# Side-chain replacements in a minibinder against PP2-B12

The surface this binder covers is a patch of loops and neighbouring strands, where aromatic side chains lie among charged and polar ones. It belongs to putative F-box protein PP2-B12 isoform X2 from Cyperoideae, of which the sequence here may be one domain.

Target sequence: MSHQGHVDNHSHWRADFDHEKWVKSSDGTIHISAKAMNIIWGNDPRFWQWVDLPESESCFKVGAELVQVSWIEVRGLLDLANFKLSQPTWYEIIYLIKFKADSFGWGQAPISFETGTSNTAKQRKSISLQPYREEYDKWHELSGGCVEIKPFMAGYLEFGMLEVDTQWWKGGMVFEGVKIRPVSRN

Starting binder, 67 residues: GYTAKHIVDELEGYAADPESVVPRENIIFRAKMLLDVLVEVPELLGVNDEEYEEFRQRLIDLIEALE

The two are predicted to dock like this:
């Protein structure tokens, strides 16, 4: 059995980027809602559901709850024209997740994060989420990697959170979205 | 299969543990979602005919006990 049957979600690689699904803060951080990301199986409430987020904890009113899947594929794109830079600037892609007390399956397969642009090879890192699951009902900020954005680059910043290598089922994670935060470098 | 058994075992464990912090409405929700997958797309769970009937009944019983 390959993955969870229906493949129509694989054809939607682009996030729906409008200003109502993302916010830019005064320090240059861009906050992107889970609603602006492509979530495979995200249209089937048996696998993912939209849930309300507490206003005191979130930039956004709605997040995506992973109910249960074996195939995690969450991808985002941000048009590089949104970066109005005078000089090259490094950004960190940070995923905002919380585990519910009834979460399961996180000890068996690590999550991979991918980060890159249309014009560069993607970097990948993998981590186990089990330690974060052990602190349930708390928001965690997970670094998915860093990327350099230069002035006048064409194309997209591309990023994703994936587990597509195992048949192991996982669930009970709430995903708010990502922060794309400028970072210092030497 | 293994993944169906694992999930059903875990849901029953939450329901049976008096010290569990998992709300019963969450257990019911997860059991109903898994039951829908089992009935409609059993191949995703890799169960044989005997496992199908066993897990289906265990999920129904769990939902009834908690609702």
């Amino acid at each position: 059995m390959s993955h969870q049957g229906h493949v129509d979600n694989h054809s939607h690689w682009r996030a729906d980027f409008d200003h109502e699904k993302w916010v830019k803060s005064s320090d240059g951080t861009i906050h992107i809602s889970a609603k602006a990301m492509n979530i495979i199986w995200g249209n089937d409430p048996r696998f993912w559901q939209w849930v309300d987020l507490p206003e005191s904890e979130s930039c956004f009113k709605v997040g995506a709850e992973l109910v249960q899947v074996s195939w995690i594929e969450v991808r985002g794109l941000l048009d590089l024209a949104n970066f109005k830079l005078s000089q090259p600037t490094w950004y960190e892609i940070i995923y905002l997740i919380k585990f519910k007390a009834d979460s399961f399956g996180w000890g068996q397969a690590p999550i991979s994060f991918e980060t890159g642009t249309s014009n560069t090879a993607k970097q990948r890192k993998s981590i186990s989420l089990q330690p974060y699951r052990e602190e349930y009902d708390k928001w965690h900020e997970l670094s998915g990697g860093c990327v350099e954005i230069k002035p006048f680059m064409a194309g997209y910043l591309e990023f994703g959170m994936l587990e597509v290598d195992t048949q192991w089922w996982k669930g009970g994670m709430v995903f708010e979205g990502v922060k794309i935060r400028p970072v210092s470098r030497n | 299969g293994y993944t169906a058994k694992h999930i059903v075992d875990e849901l029953e464990g939450y329901a049976a543990d008096p010290e569990s912090v998992v709300p019963r409405e969450n257990i019911i929700f997860r059991a109903k979602m898994l039951l829908d997958v089992l009935v409609e797309v059993p191949e995703l769970l890799g169960v044989n005919d005997e496992e199908y009937e066993e897990f289906r009944q265990r999920l129904i019983d769990l939902i009834e006990a908690l609702e």

All structures and outcomes here are computed rather than measured, so real binding may differ. Each step makes replacements in the baseline, the best design so far. Residues belong to the binder unless marked as the target's.

## Helix 2 and its flanking loops

Q: Might the R30->Y/L45->M variant be expected to bind the target more poorly?

A: Yes, poorer binding is expected. Helix 2 trades a positive charge for an aromatic ring, and the following loop gains a flexible hydrophobic side chain. Neither this variant nor the start, which remains the baseline, is placed reliably on the target.

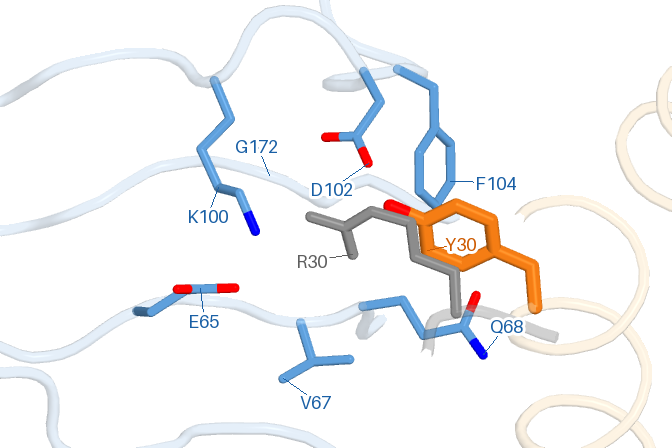
R30->Y near target E65, D102 and F104, with the old side chain gray, the new one orange and target residues blue. Throughout, dashed lines are the polar contacts of just the one model drawn; the text follows the consensus of the predictions, so the two can differ.

Q: How is the thermodynamic favourability of binding affected by R30->K?

A: It is predicted to go down. Lysine keeps the charge but offers fewer hydrogen bond donors. Charge alone may therefore be insufficient here, though the placement is too uncertain to confirm that.

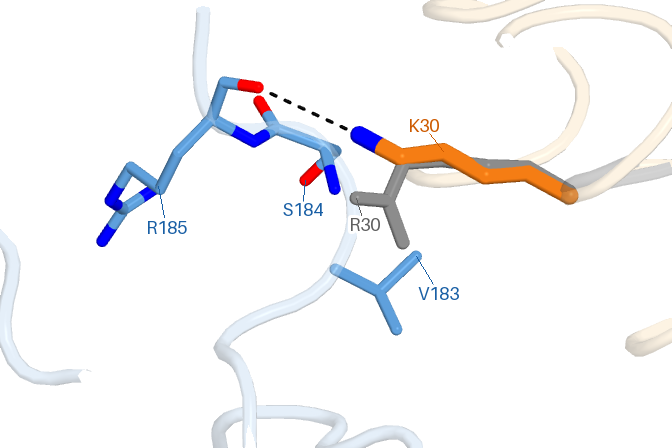
R30->K near target V183, S184 and R185, with the old binder laid onto the new pose.

Q: Is the R30->K/L34->K/E40->S variant going to bind the target worse?

A: Yes, worse, by prediction. Helix 2 becomes more positive and loses a hydrophobic leucine. No dependable contacts show which replacement matters.

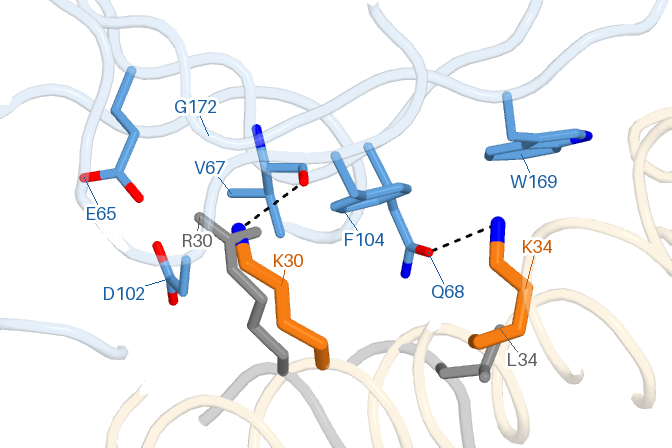
R30->K/L34->K near target Q68, D102, F104 and W169.

Q: Is the L44->V/L45->F variant worse at binding than the baseline?

A: Yes, it is modelled as worse. One loop leucine shrinks and the other becomes aromatic. Both stay hydrophobic, and the uncertain pose leaves the decline unexplained.

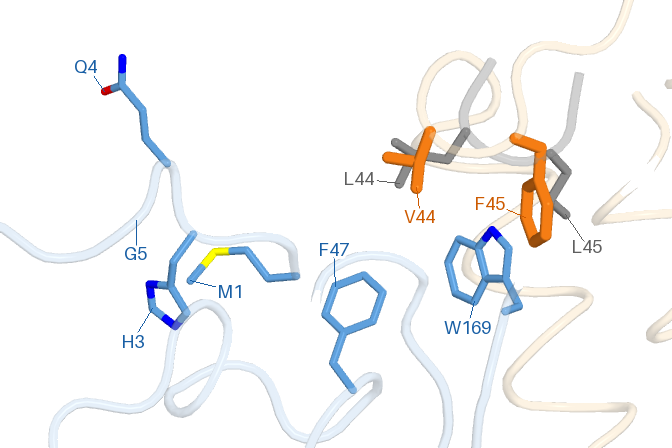
L44->V/L45->F near target H3, F47 and W169.

Q: Might F29->L/E40->Y/L44->R be expected to weaken binding?

A: Yes, weaker binding is expected. Helix 2 loses a ring at one position and swaps an acid for a ring at another, while the loop gains a positive charge. Again, no contacts can be trusted.

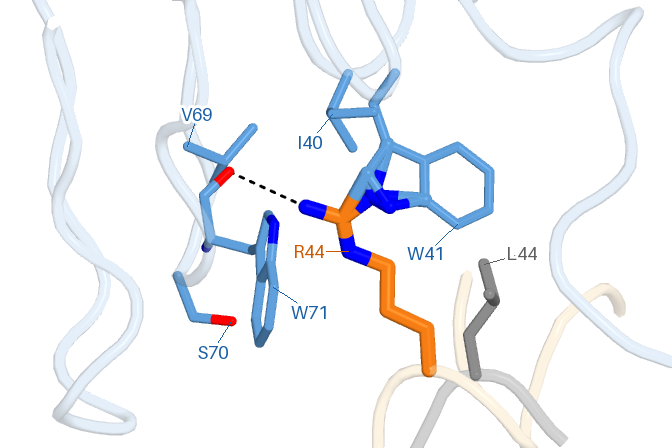
L44->R near target W41 and W71, with the old binder laid onto the new pose.

Q: How does the favourability of binding respond to N26->H/M33->W/L44->W?

A: The computed favourability falls. Two rings enter helix 2 and another enters the loop, but the added bulk yields no well-defined binding position.

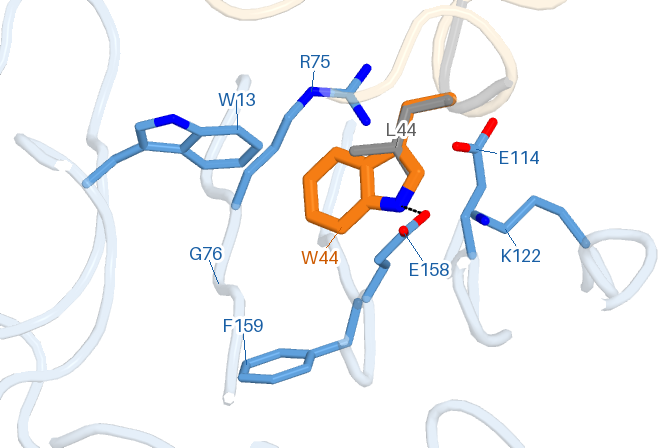
L44->W near target W13, R75 and F159, with the old binder laid onto the new pose.

Q: Is the L45->A variant going to bind worse?

A: Yes, worse binding is predicted. Trimming this loop leucine may remove useful hydrophobic surface, although there is no reliable complex to check.

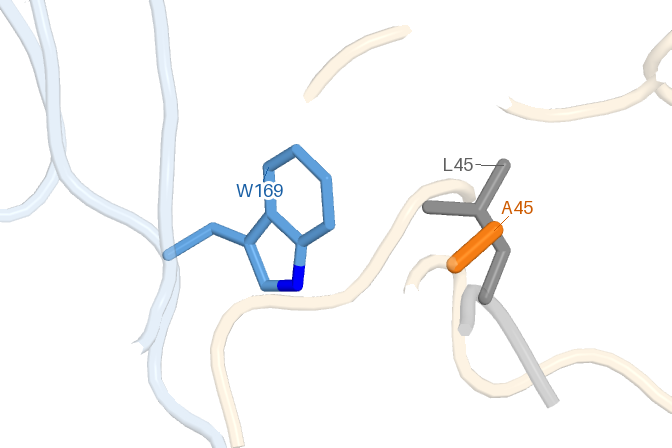
L45->A near target W169.

Q: Is V22->R/F29->H/R30->M worse at binding than the baseline?

A: Yes, it is predicted to be worse, so the start remains the baseline. The loop before helix 2 gains an arginine, while the helix loses one and takes a more polar ring. The placement stays too doubtful to supply a reason.

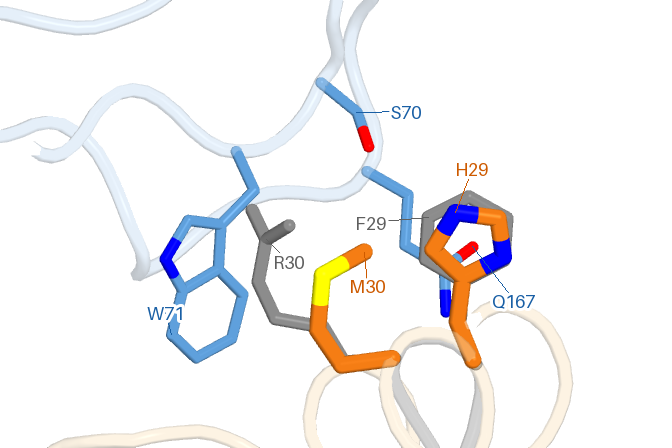
F29->H/R30->M near target S70, W71 and Q167, with the old binder laid onto the new pose.

Q: Might the N26->R variant be expected to bind more poorly?

A: No; it is expected to bind far better, and becomes the baseline. The binder now has a well-defined pose, with R26 on helix 2 forming salt bridges to target E65 and D102. It also rests against target K100, despite their like charges. Arginine's length and positive tip plausibly anchor the helix between the two acids, as short, neutral asparagine cannot.

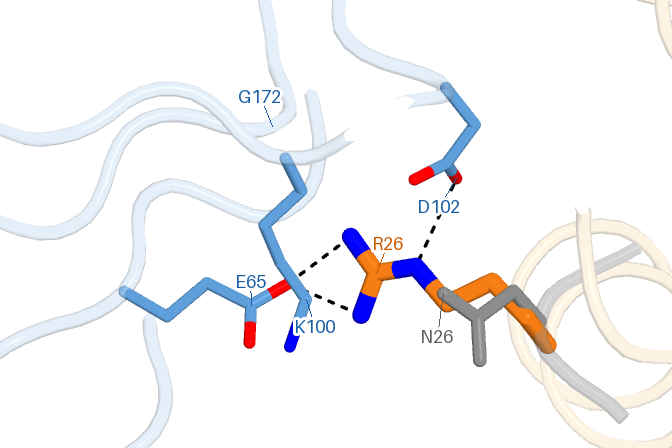
N26->R near target E65, K100 and D102.

## Across both helices

Q: How is the thermodynamic favourability of binding affected by I7->M/D36->A?

A: It is predicted to rise, and both replacements carry forward. On helix 1, M7 lies against target F104 and W169, as isoleucine does. On helix 2, A36 still touches target R46 but gives up a salt bridge. Target Q68 exchanges its hydrogen bonds with R30 for one with the backbone of M33, and M33 loses contact with target R46. Flexible methionine may fit the rings better, but neither replacement is tested alone.

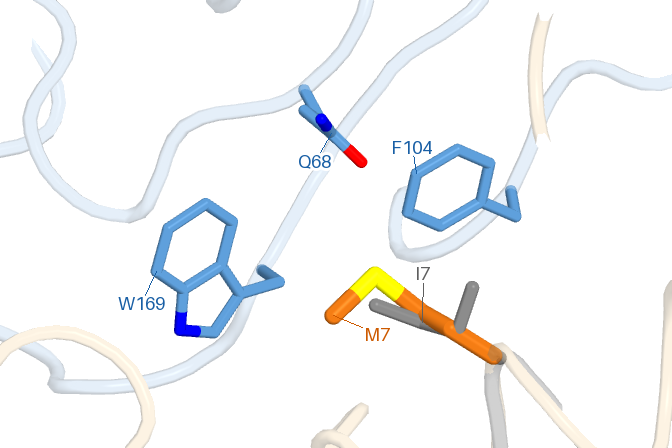
I7->M near target Q68, F104 and W169.

Q: Is the E10->G/M33->A/V41->D variant going to bind the target worse?

A: No, better, by prediction, and all three join the baseline. On helix 1, position 10 loses its glancing contact with target D102, S103 and F104. A33 no longer touches target V67 but keeps the backbone hydrogen bond to target Q68. In the loop, D41 forms a salt bridge with target R46, which valine only grazes, and L44 parts from target W169. The new charge pair may help, though its share cannot be separated.

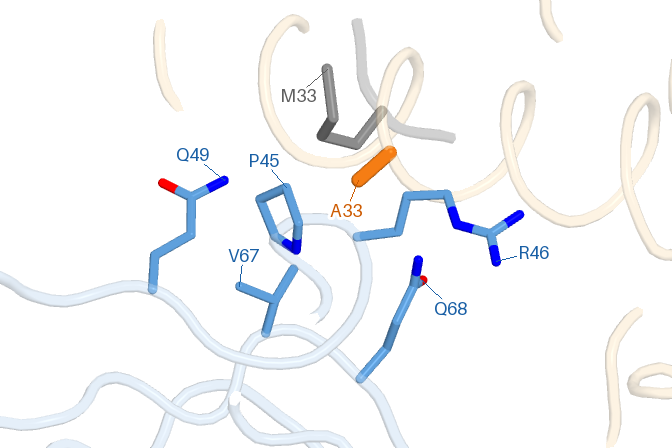
M33->A near target R46, V67 and Q68.

## The loop after helix 2

Q: Is L44->K/L45->F worse at binding than the baseline?

A: Yes, it is modelled as far worse and is dropped. L44 lies against target W41 and F47, whereas lysine meets target F47 and W169. Position 45 keeps touching target W169. Elsewhere, A36 loses target R46 and V21 gains target Y136. A charge among these rings may be costly, or phenylalanine may fit poorly.

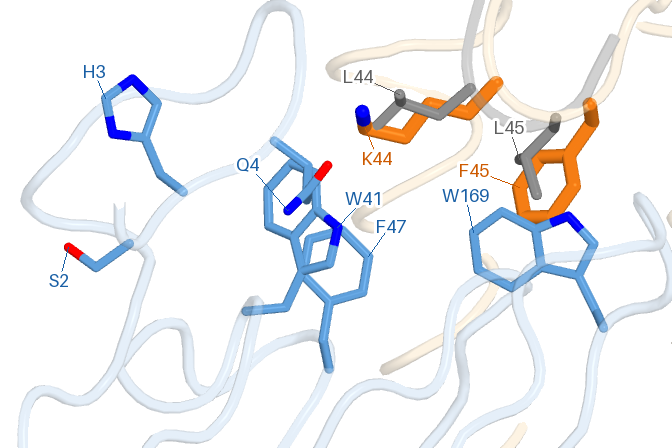
L44->K/L45->F near target W41, F47 and W169.

## The N-terminus, helices and adjoining loop

Q: Might G1->K/R30->M/V37->F be expected to bind more poorly?

A: Yes, far poorer binding is expected, and the baseline stands. Methionine forfeits R30's salt bridge with target D102 and its hydrogen bonds to the backbone of target V67 and D102. In an altered pose, it lies against target Q68, F104 and W169. K1 reaches target W71, whereas glycine skims target Q108 and W168. Position 37 keeps target F47 but exchanges target R46 for W41. Losing the polar network is one plausible cause.

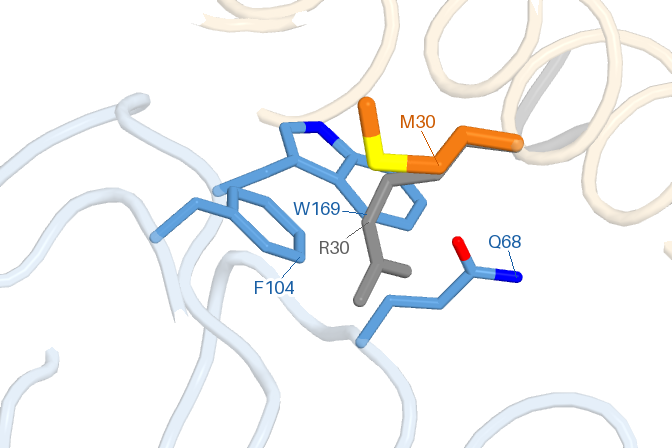
R30->M near target Q68, F104 and W169, with the old binder laid onto the new pose.

Q: How is the favourability of binding affected by Y2->L/Y14->N/R26->N?

A: It is predicted to fall sharply, so none is kept. Position 2 loses its contacts with target F104 and G105 and its backbone hydrogen bond with target W169. N14 only brushes target D102, where tyrosine sits snugly, and N26 lacks both salt bridges. New contacts from T3 to target W169 and H6 to target W168 do not compensate. Given the effect of N26->R alone, reversing it probably contributes.

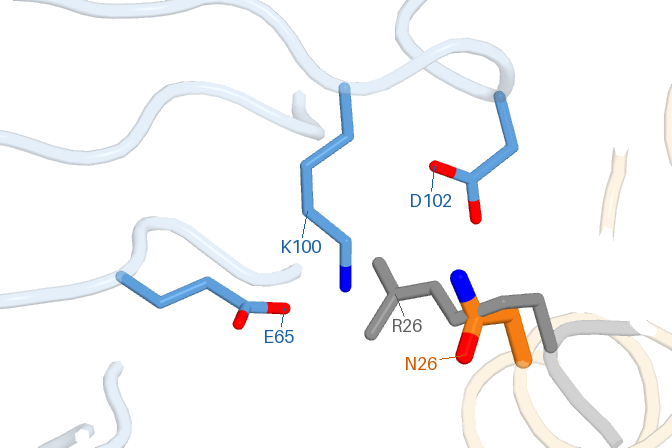
R26->N near target E65, K100 and D102.

Q: Is the R30->E/V37->D variant going to bind worse?

A: Yes, far worse in the prediction, and it is set aside. No reliable pose remains. Judging from the baseline, E30 would face the like charge of target D102, while D37 would replace valine's nonpolar contact with target R46 and F47 with a charge.

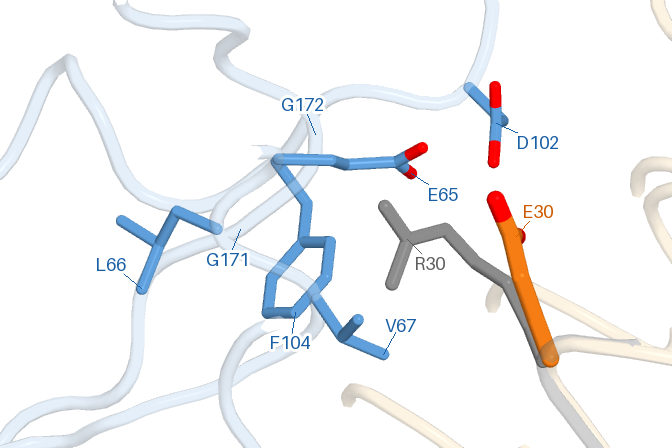
R30->E near target E65, V67 and D102, with the variant laid onto the earlier design's pose.

Q: Is R26->Q/D41->E/G46->Y worse at binding than the baseline?

A: Yes, predicted binding is far worse, and the baseline stays. The placement becomes uncertain. Neutral glutamine cannot form R26's salt bridges to target E65 and D102, a likely cost. E41 lengthens the acid that pairs with target R46, and Y46 may strain the loop where glycine makes no lasting target contact.

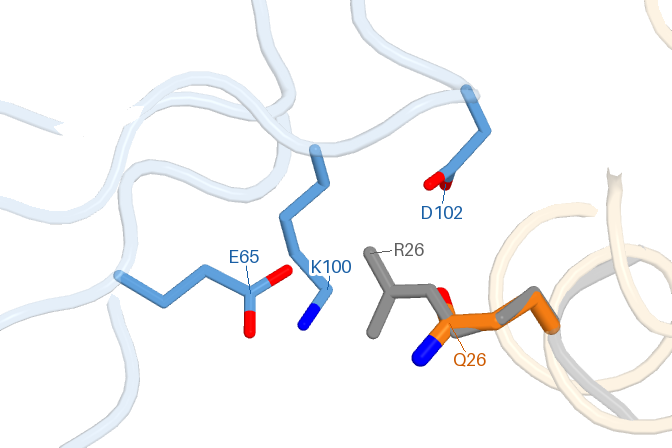
R26->Q near target E65, K100 and D102, with the variant laid onto the earlier design's pose.

## The whole interface

The best design overall carries I7->M/E10->G/N26->R/M33->A/D36->A/V41->D. Its interface is confidently modelled, and it is predicted to bind far better than the start.

Final binder: GYTAKHMVDGLEGYAADPESVVPRERIIFRAKALLAVLVEDPELLGVNDEEYEEFRQRLIDLIEALE

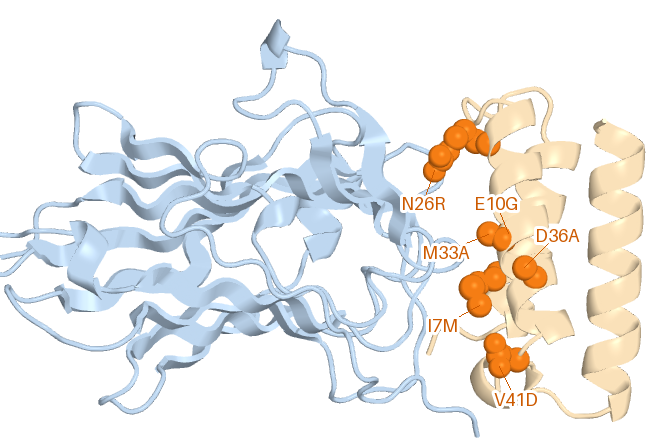
The final complex, with the target pale blue, the binder pale orange and side chains that differ from the start as orange spheres.

The predictions favour arginine at binder position 26, pairing with target E65 and D102, and at 30, engaging target D102 and the nearby backbone. Support elsewhere comes mostly from combined replacements and modelled contacts. Acids at 40 and 41 pair with target R46, while alanine suffices at 33 and 36. Y2, M7 and L45 together cover target F104 and W169, and hydrophobic V37 and L44 cover the patch around target W41 and F47.

The predictions argue against replacing either arginine, even with lysine at 30, and against trimming L45. Variants that put a charge or an aromatic ring at 37 or 44 also fare worse, though always alongside other replacements.